# Replacements in a nanobody against a Pedobacter single-stranded DNA-binding protein

The target was single-stranded DNA-binding protein from Pedobacter antarcticus.

Target sequence: MNQNQNSVCLTGFAGADPVIVYFAEDKKMARVNLGVHEFFRNSLGEMIEHTLWFSLIFWNGKVELVEQVVRKGAHLYIEGRLSAQHYIDKHGVKRYSTEIVVHKMELKPHS

Starting nanobody, numbered sequentially along the chain: EVQLVESGGGVVQPGGSLRLSCVASRISVSTKTMAWYRQTPGNQRDWLATISRFGNTGYADSVKGRFTVSRDNAKNTVYLQMNSLRPEDTALYYCRDRNDDYWGQGTLVTVSS

Predicted starting complex, target first:
């Protein structure tokens, strides 16, 4: 069955300490901005480094590991799904927001 | 062994304020998610507030706007500032290390009219 064909795997670094929001004792959310480095060669043959930024969202029990081990510079492997949202802003303009809802995370050693 | 020791409880009039302290030993509060709870006789402990190691906080609806959790890492201490106290805030107050599941012995707060 091809249910949930919405899967993302990324490795990168936390750009800052997590932001954590507590709604109740065990109802909580954490946001981590993950930087993923890309390298490519431009038309002049120069190596260019480009950092892609992804917003990671952790819910409830998934926040517990984030609380303990994730800080600025942490090297992370994650698996999750894309969460695409649309809303109409106060000016009537349609806006898009894409986040990755994480279901698995591993802290990786540097190297 | 790890100890969490609450203090600052006492008797106060409705509308009054108290600041509770939770001093930790043999752990560093700077690396922990710390929380405050309260308990009345015959009831389970109710969650009140949490502070992450990064300083993010959250509050139960019953105390939001009246209670503030904070931490002083140099003193290895977590605080609960309680303002606008009501008779229903009368309880035994506990701090907890959420990561290692350690509890203090509690400090009694009585709000009497």
């Amino acid at each position: 069955m091809n249910q949930n064909q919405n899967s993302v795997c990324l490795t990168g670094f936390a750009g800052a300490d997590p932001v954590i929001v507590y709604f109740a004792e065990d109802k909580k959310m954490a946001r981590v901005n993950l930087g993923v480095h890309e390298f490519f060669r431009n038309s002049l043959g120069e190596m260019i480094e480009h950092t892609l930024w992804f917003s990671l969202i952790f819910w409830n029990g998934k926040v517990e590991l984030v609380e303990q081990v994730v800080r600025k510079g942490a090297h992370l492997y994650i698996e999750g799904r894309l969460s695409a949202q649309h809303y109409i802003d106060k000016h009537g303009v349609k806006r898009y927001s894409t986040e990755i809802v994480v279901h698995k995370m591993e802290l990786k050693p540097h190297s | 062994e790890v100890q969490l020791v609450e203090s600052g409880g006492g008797v106060v009039q409705p509308g009054g304020s108290l600041r509770l302290s939770c001093v930790a030993s043999r752990i560093s509060v700077s690396t922990k998610t710390m929380a405050w709870y309260r308990q009345t006789p015959g009831n389970q402990r109710d969650w009140l507030a949490t502070i992450s190691r990064f300083g993010n906080t959250g509050y139960a609806d019953s105390v939001k706007g009246r209670f503030t959790v904070s931490r002083d890492n140099a003193k290895n201490t977590v605080y609960l500032q309680m303002n606008s106290l009501r008779p229903e805030d009368t309880a035994l107050y506990y701090c907890r290390d959420r990561n290692d599941d350690y509890w203090g012995q509690g400090t009694l707060v009585t709000v009497s009219s």

All structures here were computed, so every effect on binding is a prediction, not a measurement.

## S52R/G58I

Predicted affinity fell sharply. In the starting design, which remained the current lead, CDR2 residue Ser52 lay against the target's Tyr22 and Gly58 grazed it. The candidate could not be placed reliably, perhaps because larger side chains crowded that ring.

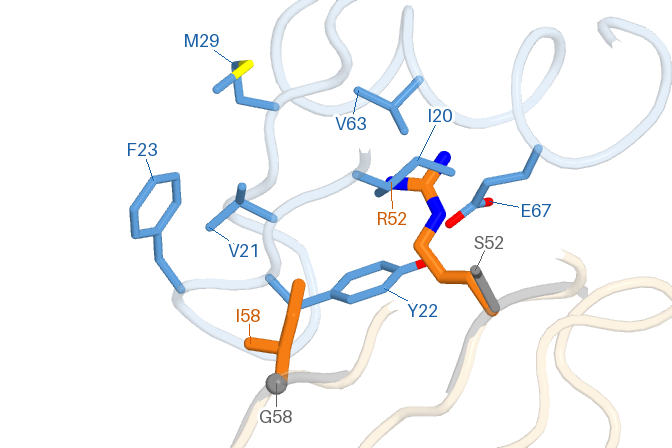
S52R/G58I overlaid on the earlier pose near target Ile20, Tyr22 and Glu67, with old side chains gray, new ones orange and target residues blue. Throughout, dashed lines are the polar contacts of just the one model drawn; a bond that most other predictions lack is treated as absent in the text.

## F54L/N99S

This candidate was a much poorer predicted binder, with no dependable pose. The binder's Phe54 had covered target Asp17, Pro18 and Ile20, while Asn99 in CDR3 only brushed target Gln68. Leucine is hydrophobic but lacks a flat ring, which may have mattered.

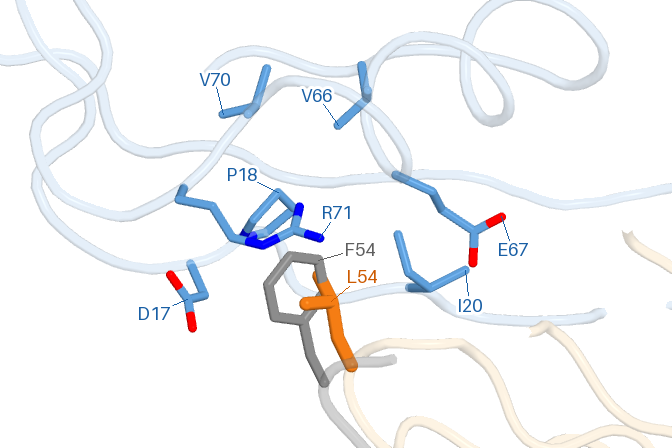
F54L beside target Asp17, Pro18 and Ile20.

## T50L/Y59V

The modelled interface deteriorated badly, leaving the pose uncertain. Binder Thr50 had rested on target Tyr22, which binder Tyr59 scarcely reached. A bulkier leucine might have disturbed that fit, or losing the tyrosine might have weakened the nanobody's own packing.

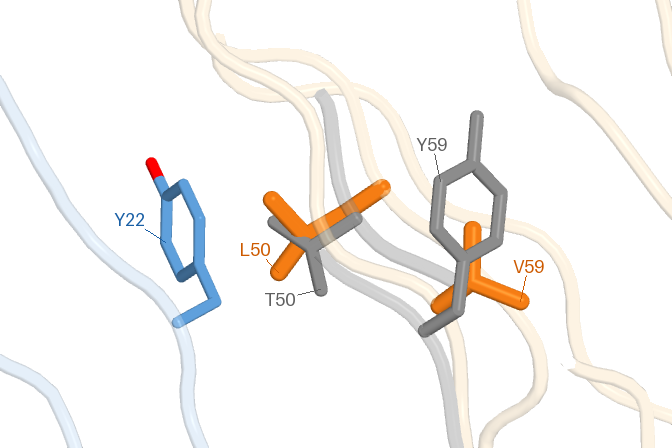
T50L/Y59V beside target Tyr22.

## T33D/D100N

These replacements were expected to hurt considerably. Thr33 in CDR1 had leaned on target Glu67, but aspartate kept no steady contact, plausibly through charge repulsion. Binder position 100 had no lasting contact in either form. The pose shifted: binder Ser52 left Tyr22 to hydrogen-bond with Glu67, and binder Arg53 traded its bond to the Gln68 backbone for a salt bridge with target Glu64.

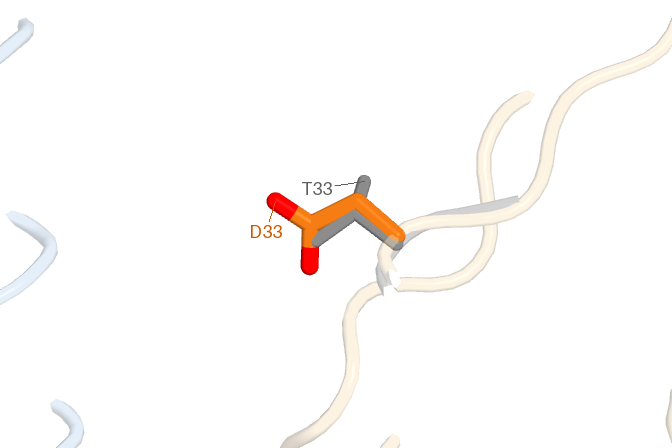
T33D, with the old binder overlaid on the new pose and no target residue near enough to draw.

## T33N/F54N

Predicted affinity dropped steeply, and no trustworthy pose emerged. Asparagine replaced both the threonine against target Glu67 and the ring over target Pro18 and Ile20. A small polar amide probably covered that largely nonpolar patch poorly, though either replacement could have been responsible.

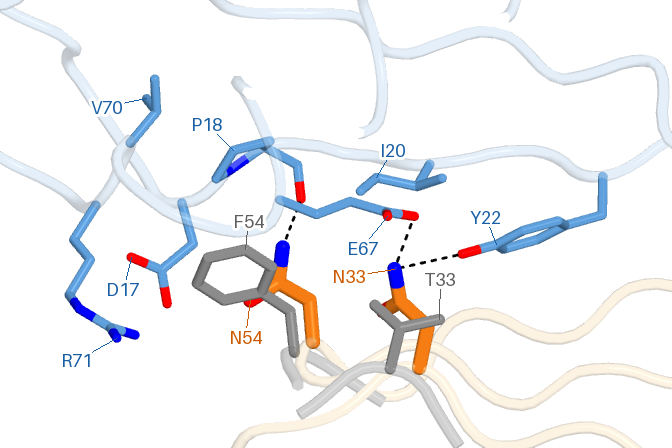
T33N/F54N near target Pro18, Ile20 and Glu67.

## R53T/F54V

The result was a far poorer predicted binder whose placement was unresolved. Binder Arg53 had hydrogen-bonded to the backbone of target Gln68, despite the nearby positive charge of target Arg71. Threonine removed that repulsion but probably lacked the reach for the bond, while valine offered less surface than Phe54.

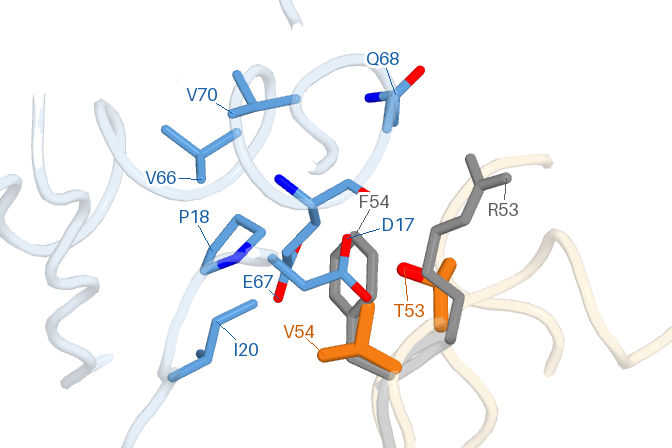
R53T/F54V overlaid on the earlier pose near target Pro18, Ile20 and Gln68.

## G58R/R98M

The modelled interface deteriorated greatly. Binder Arg98 had formed a salt bridge with target Asp26; in the candidate's different pose, Met98 lay against target Glu64, Leu65 and Gln68. The new Arg58 hydrogen-bonded to the target's Glu67 backbone but approached the like-charged Arg71. These contacts apparently did not compensate for the original arrangement.

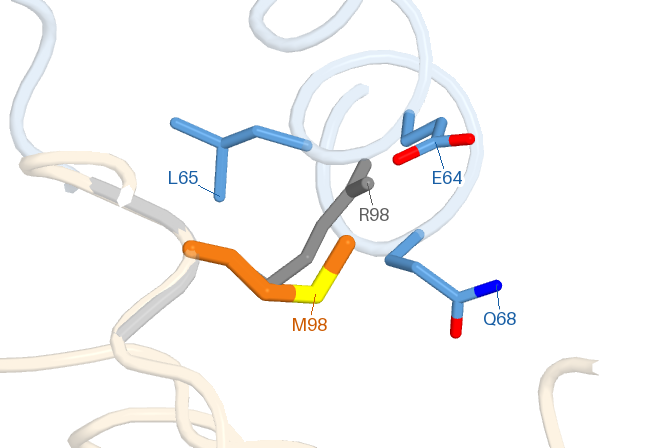
R98M near target Glu64, Leu65 and Gln68, with the old binder overlaid on the new pose.

## N56H/R96Y

This pair was expected to hurt severely, and the pose became unreliable. Binder Asn56 had nestled against target Ile20 and hydrogen-bonded to its backbone, while binder Arg96 had formed a salt bridge with target Glu25. Histidine changed the hydrogen-bonding geometry and tyrosine removed the charge, so either could have contributed.

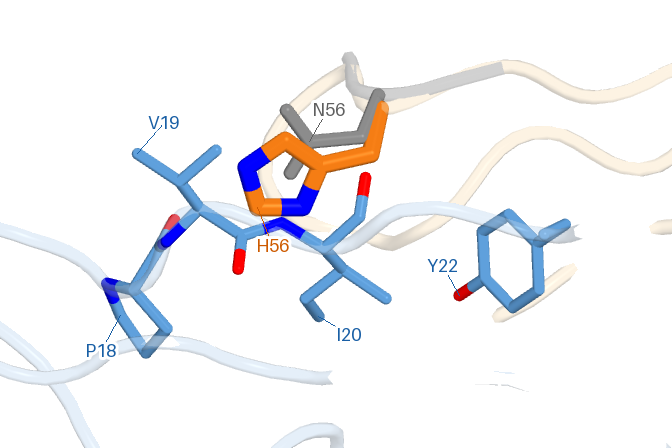
N56H overlaid on the earlier pose near target Val19, Ile20 and Tyr22.

## R53S/F54I

Predicted affinity fell a long way, with no credible pose. Serine was probably too short to reach the target's Gln68 backbone as arginine had, and branched isoleucine may have fitted the Pro18 patch less well than a ring.

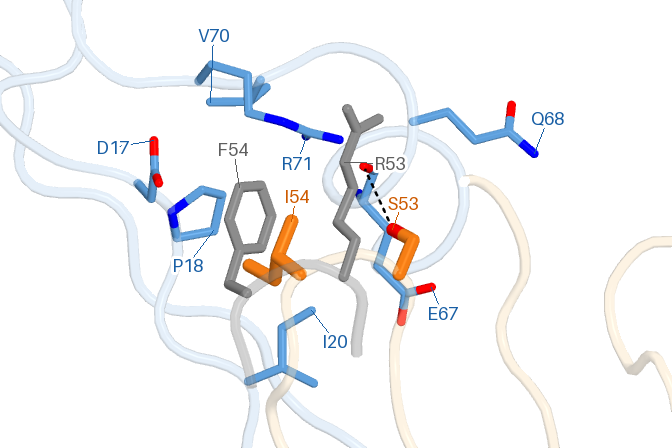
R53S/F54I near target Pro18, Ile20 and Gln68.

## T57S/N99L

The modelled interface improved, and this candidate became the current lead. Ser57, like the threonine before it, only skimmed target Tyr22. Leu99 settled against target Gln68, which asparagine had merely brushed, and binder Thr33 gained a hydrogen bond to target Glu67. Fuller contact with this target helix was the likeliest explanation, although neither replacement was tested alone.

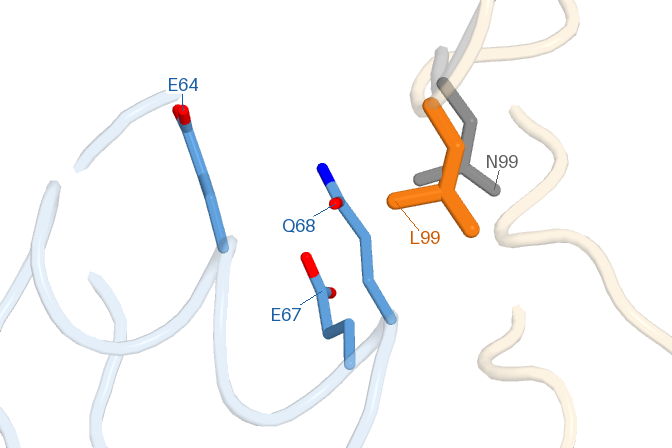
N99L beside target Glu64, Glu67 and Gln68.

## R53G/R98T

Against the new lead, this was a much poorer predicted binder, without a settled pose. Arg53 had bonded to the target's Gln68 backbone, and Arg98 had paired with both Glu25 and Asp26 in an acidic target loop. Neither glycine nor threonine offered comparable reach or charge.

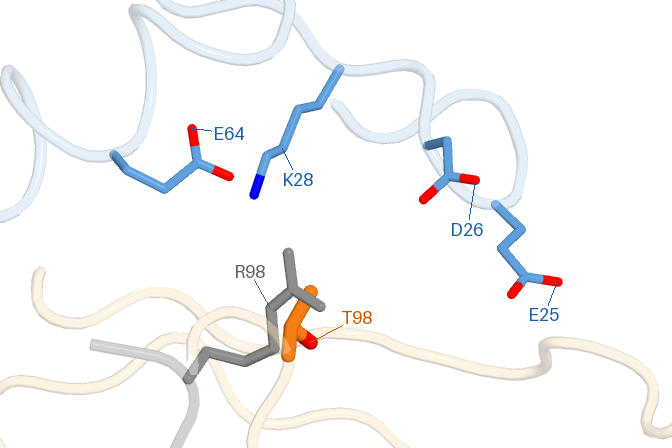
R98T near target Glu25, Asp26 and Lys28.

## T50Q/N56M

A large fall in predicted affinity followed, and the pose was doubtful. Glutamine, like leucine earlier, may have been too long for Thr50's place against target Tyr22. Methionine lacked the amide suited to Asn56's hydrogen bond with the target's Ile20 backbone.

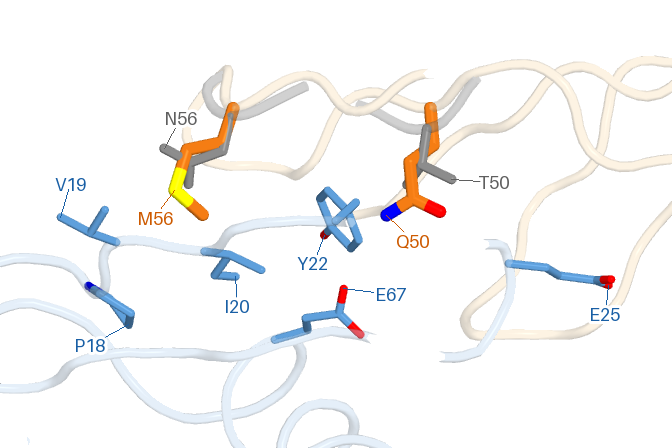
T50Q/N56M overlaid on the earlier pose near target Ile20 and Tyr22.

## R53L/G58H

These replacements were expected to hurt badly; no convincing placement was found. Leucine's side chain could not reproduce Arg53's hydrogen bond to target Gln68, and histidine added bulk where glycine had sat beside target Tyr22.

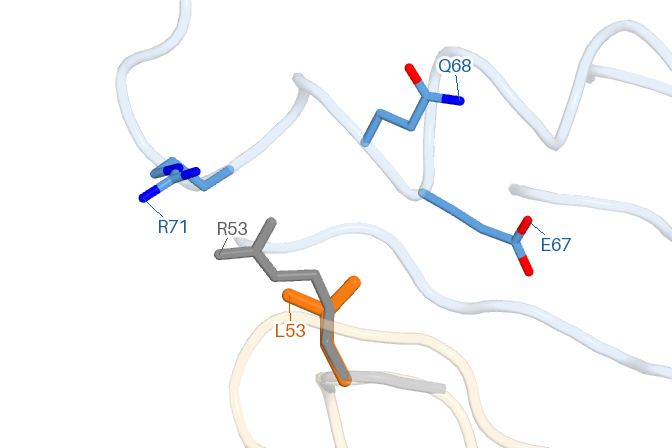
R53L overlaid on the earlier pose near target Glu67, Gln68 and Arg71.

## T33V/L99Y

Predicted affinity rose, making this the current lead, with T57S carried along. Val33 gave up threonine's hydrogen bond but stayed against target Glu67. Where leucine had rested on Gln68, Tyr99 spread across target Glu64, Glu67 and Gln68 and hydrogen-bonded to target Lys28 and Glu67. Its broad ring and polar tip plausibly drove the gain, though valine's share was not separated.

Elsewhere, binder Arg53 switched its backbone bonding from target Gln68 to Glu67 and Val70. Binder Phe54 left Ile20 and now lay against Asp17, Pro18 and Arg71, while binder Arg96 lost its salt bridge to Glu25.

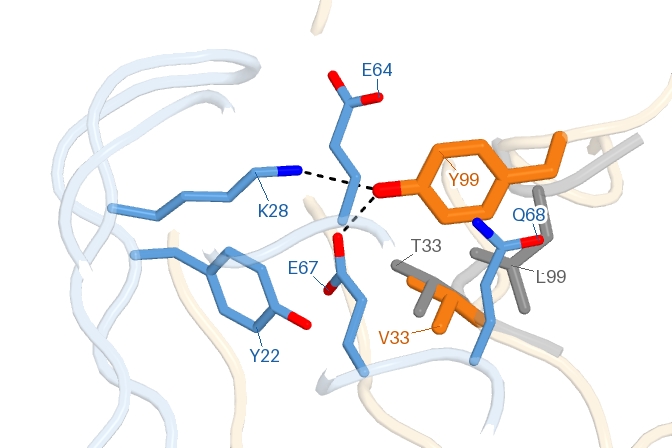
T33V/L99Y near target Lys28, Glu64, Glu67 and Gln68.

## R98L/Y99P

The modelled interface deteriorated markedly. Leu98 made no lasting contact where arginine had paired with target Glu25 and Asp26. Pro99 touched only target Gln68, losing tyrosine's hydrogen bonds. Binder Arg53 regained its bond to the Gln68 backbone, apparently too little to offset these CDR3 losses.

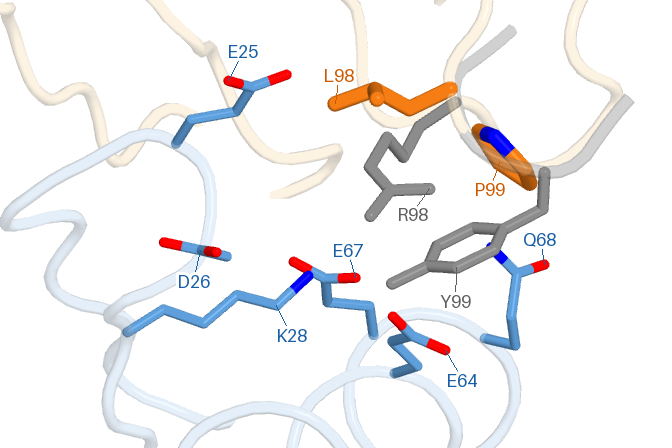
R98L/Y99P near target Glu25, Asp26, Lys28 and Gln68.

## F54I/G58V

This candidate was a far poorer predicted binder and could not be positioned with confidence. Isoleucine removed the ring lying against target Asp17, Pro18 and Arg71. Valine, like every replacement tried for Gly58, added a side chain where space beside target Tyr22 may have been scarce.

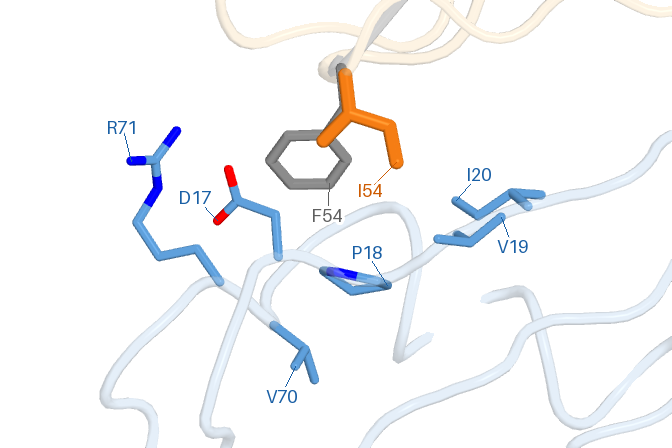
F54I overlaid on the earlier pose near target Asp17, Pro18 and Arg71.

## V33Q/F54W

Predicted affinity fell heavily, and the pose was indeterminate. Glutamine put a longer side chain where compact valine had met target Glu67. Tryptophan kept position 54 aromatic but may have been too large for the patch around target Pro18.

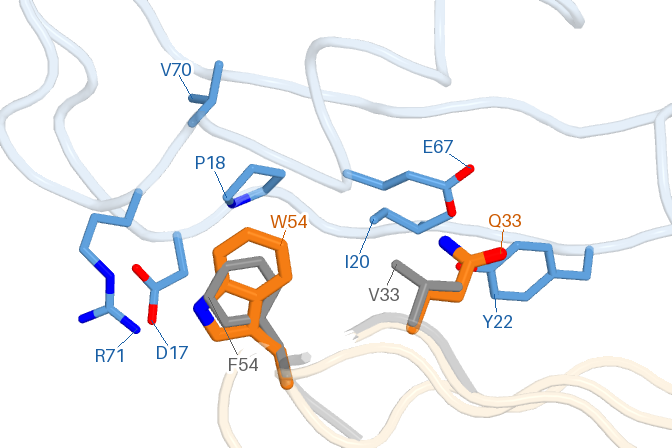
V33Q/F54W overlaid on the earlier pose near target Pro18, Glu67 and Arg71.

## F54Y/R98S

The pair was expected to hurt greatly, again without a reliable pose. Tyrosine added only a hydroxyl to the ring beside target Pro18, whereas serine removed the charge that had paired with target Glu25 and Asp26. Losing Arg98 might have explained the result, but the hydroxyl could also have fitted poorly.

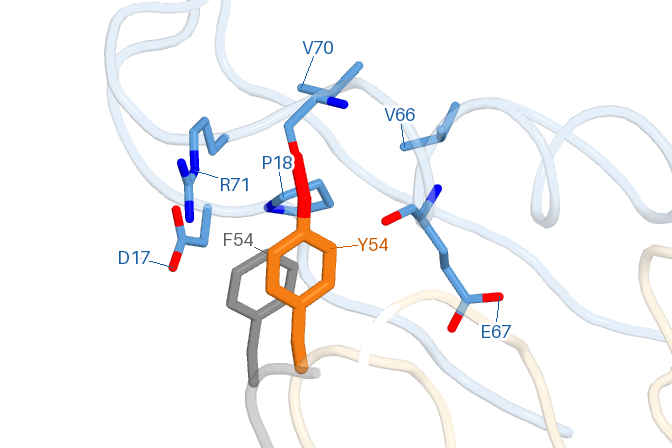
F54Y near target Asp17, Pro18 and Arg71.

## The final design and what the target wants

The best design overall came from the T33V/L99Y candidate and differed from the start by T33V/T57S/N99Y. It was a better predicted binder than the start, with a confidently modelled interface.

Final sequence: EVQLVESGGGVVQPGGSLRLSCVASRISVSTKVMAWYRQTPGNQRDWLATISRFGNSGYADSVKGRFTVSRDNAKNTVYLQMNSLRPEDTALYYCRDRYDDYWGQGTLVTVSS

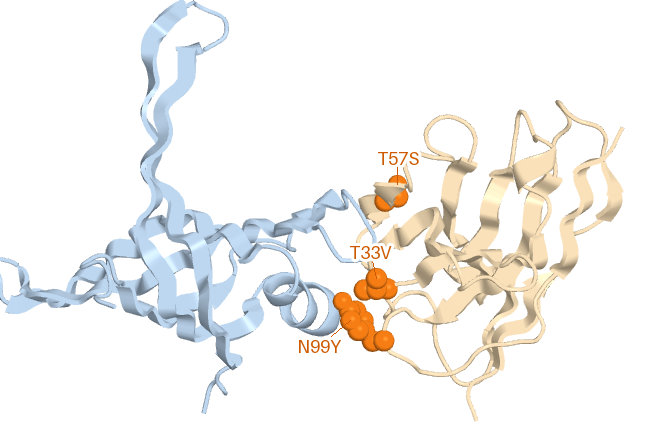
The whole final complex, with the target pale blue, the binder pale orange and side chains that differ from the start as orange spheres.

Along the target helix bearing Glu64, Glu67 and Gln68, the predictions favored a broad side chain at binder position 99, best of all tyrosine, which also reached target Lys28. They favored compact, uncharged valine or threonine at binder position 33, and Arg53 for reaching the target backbone.

At the acidic Glu25–Asp26 loop, they favored keeping binder Arg98 despite nearby target Lys28, with framework Tyr37 and Trp47 also meeting Glu25. In CDR2, they favored Phe54 over target Pro18, Asn56 at the target's Ile20 backbone, and small residues at 50, 52 and 58 around target Tyr22.

The predictions argued against adding bulk near Tyr22, placing an acid beside Glu67, or giving up Arg53, Phe54 or Arg98. Because replacements always came in pairs, these preferences rested on recurring patterns and modelled contacts, not on isolated effects.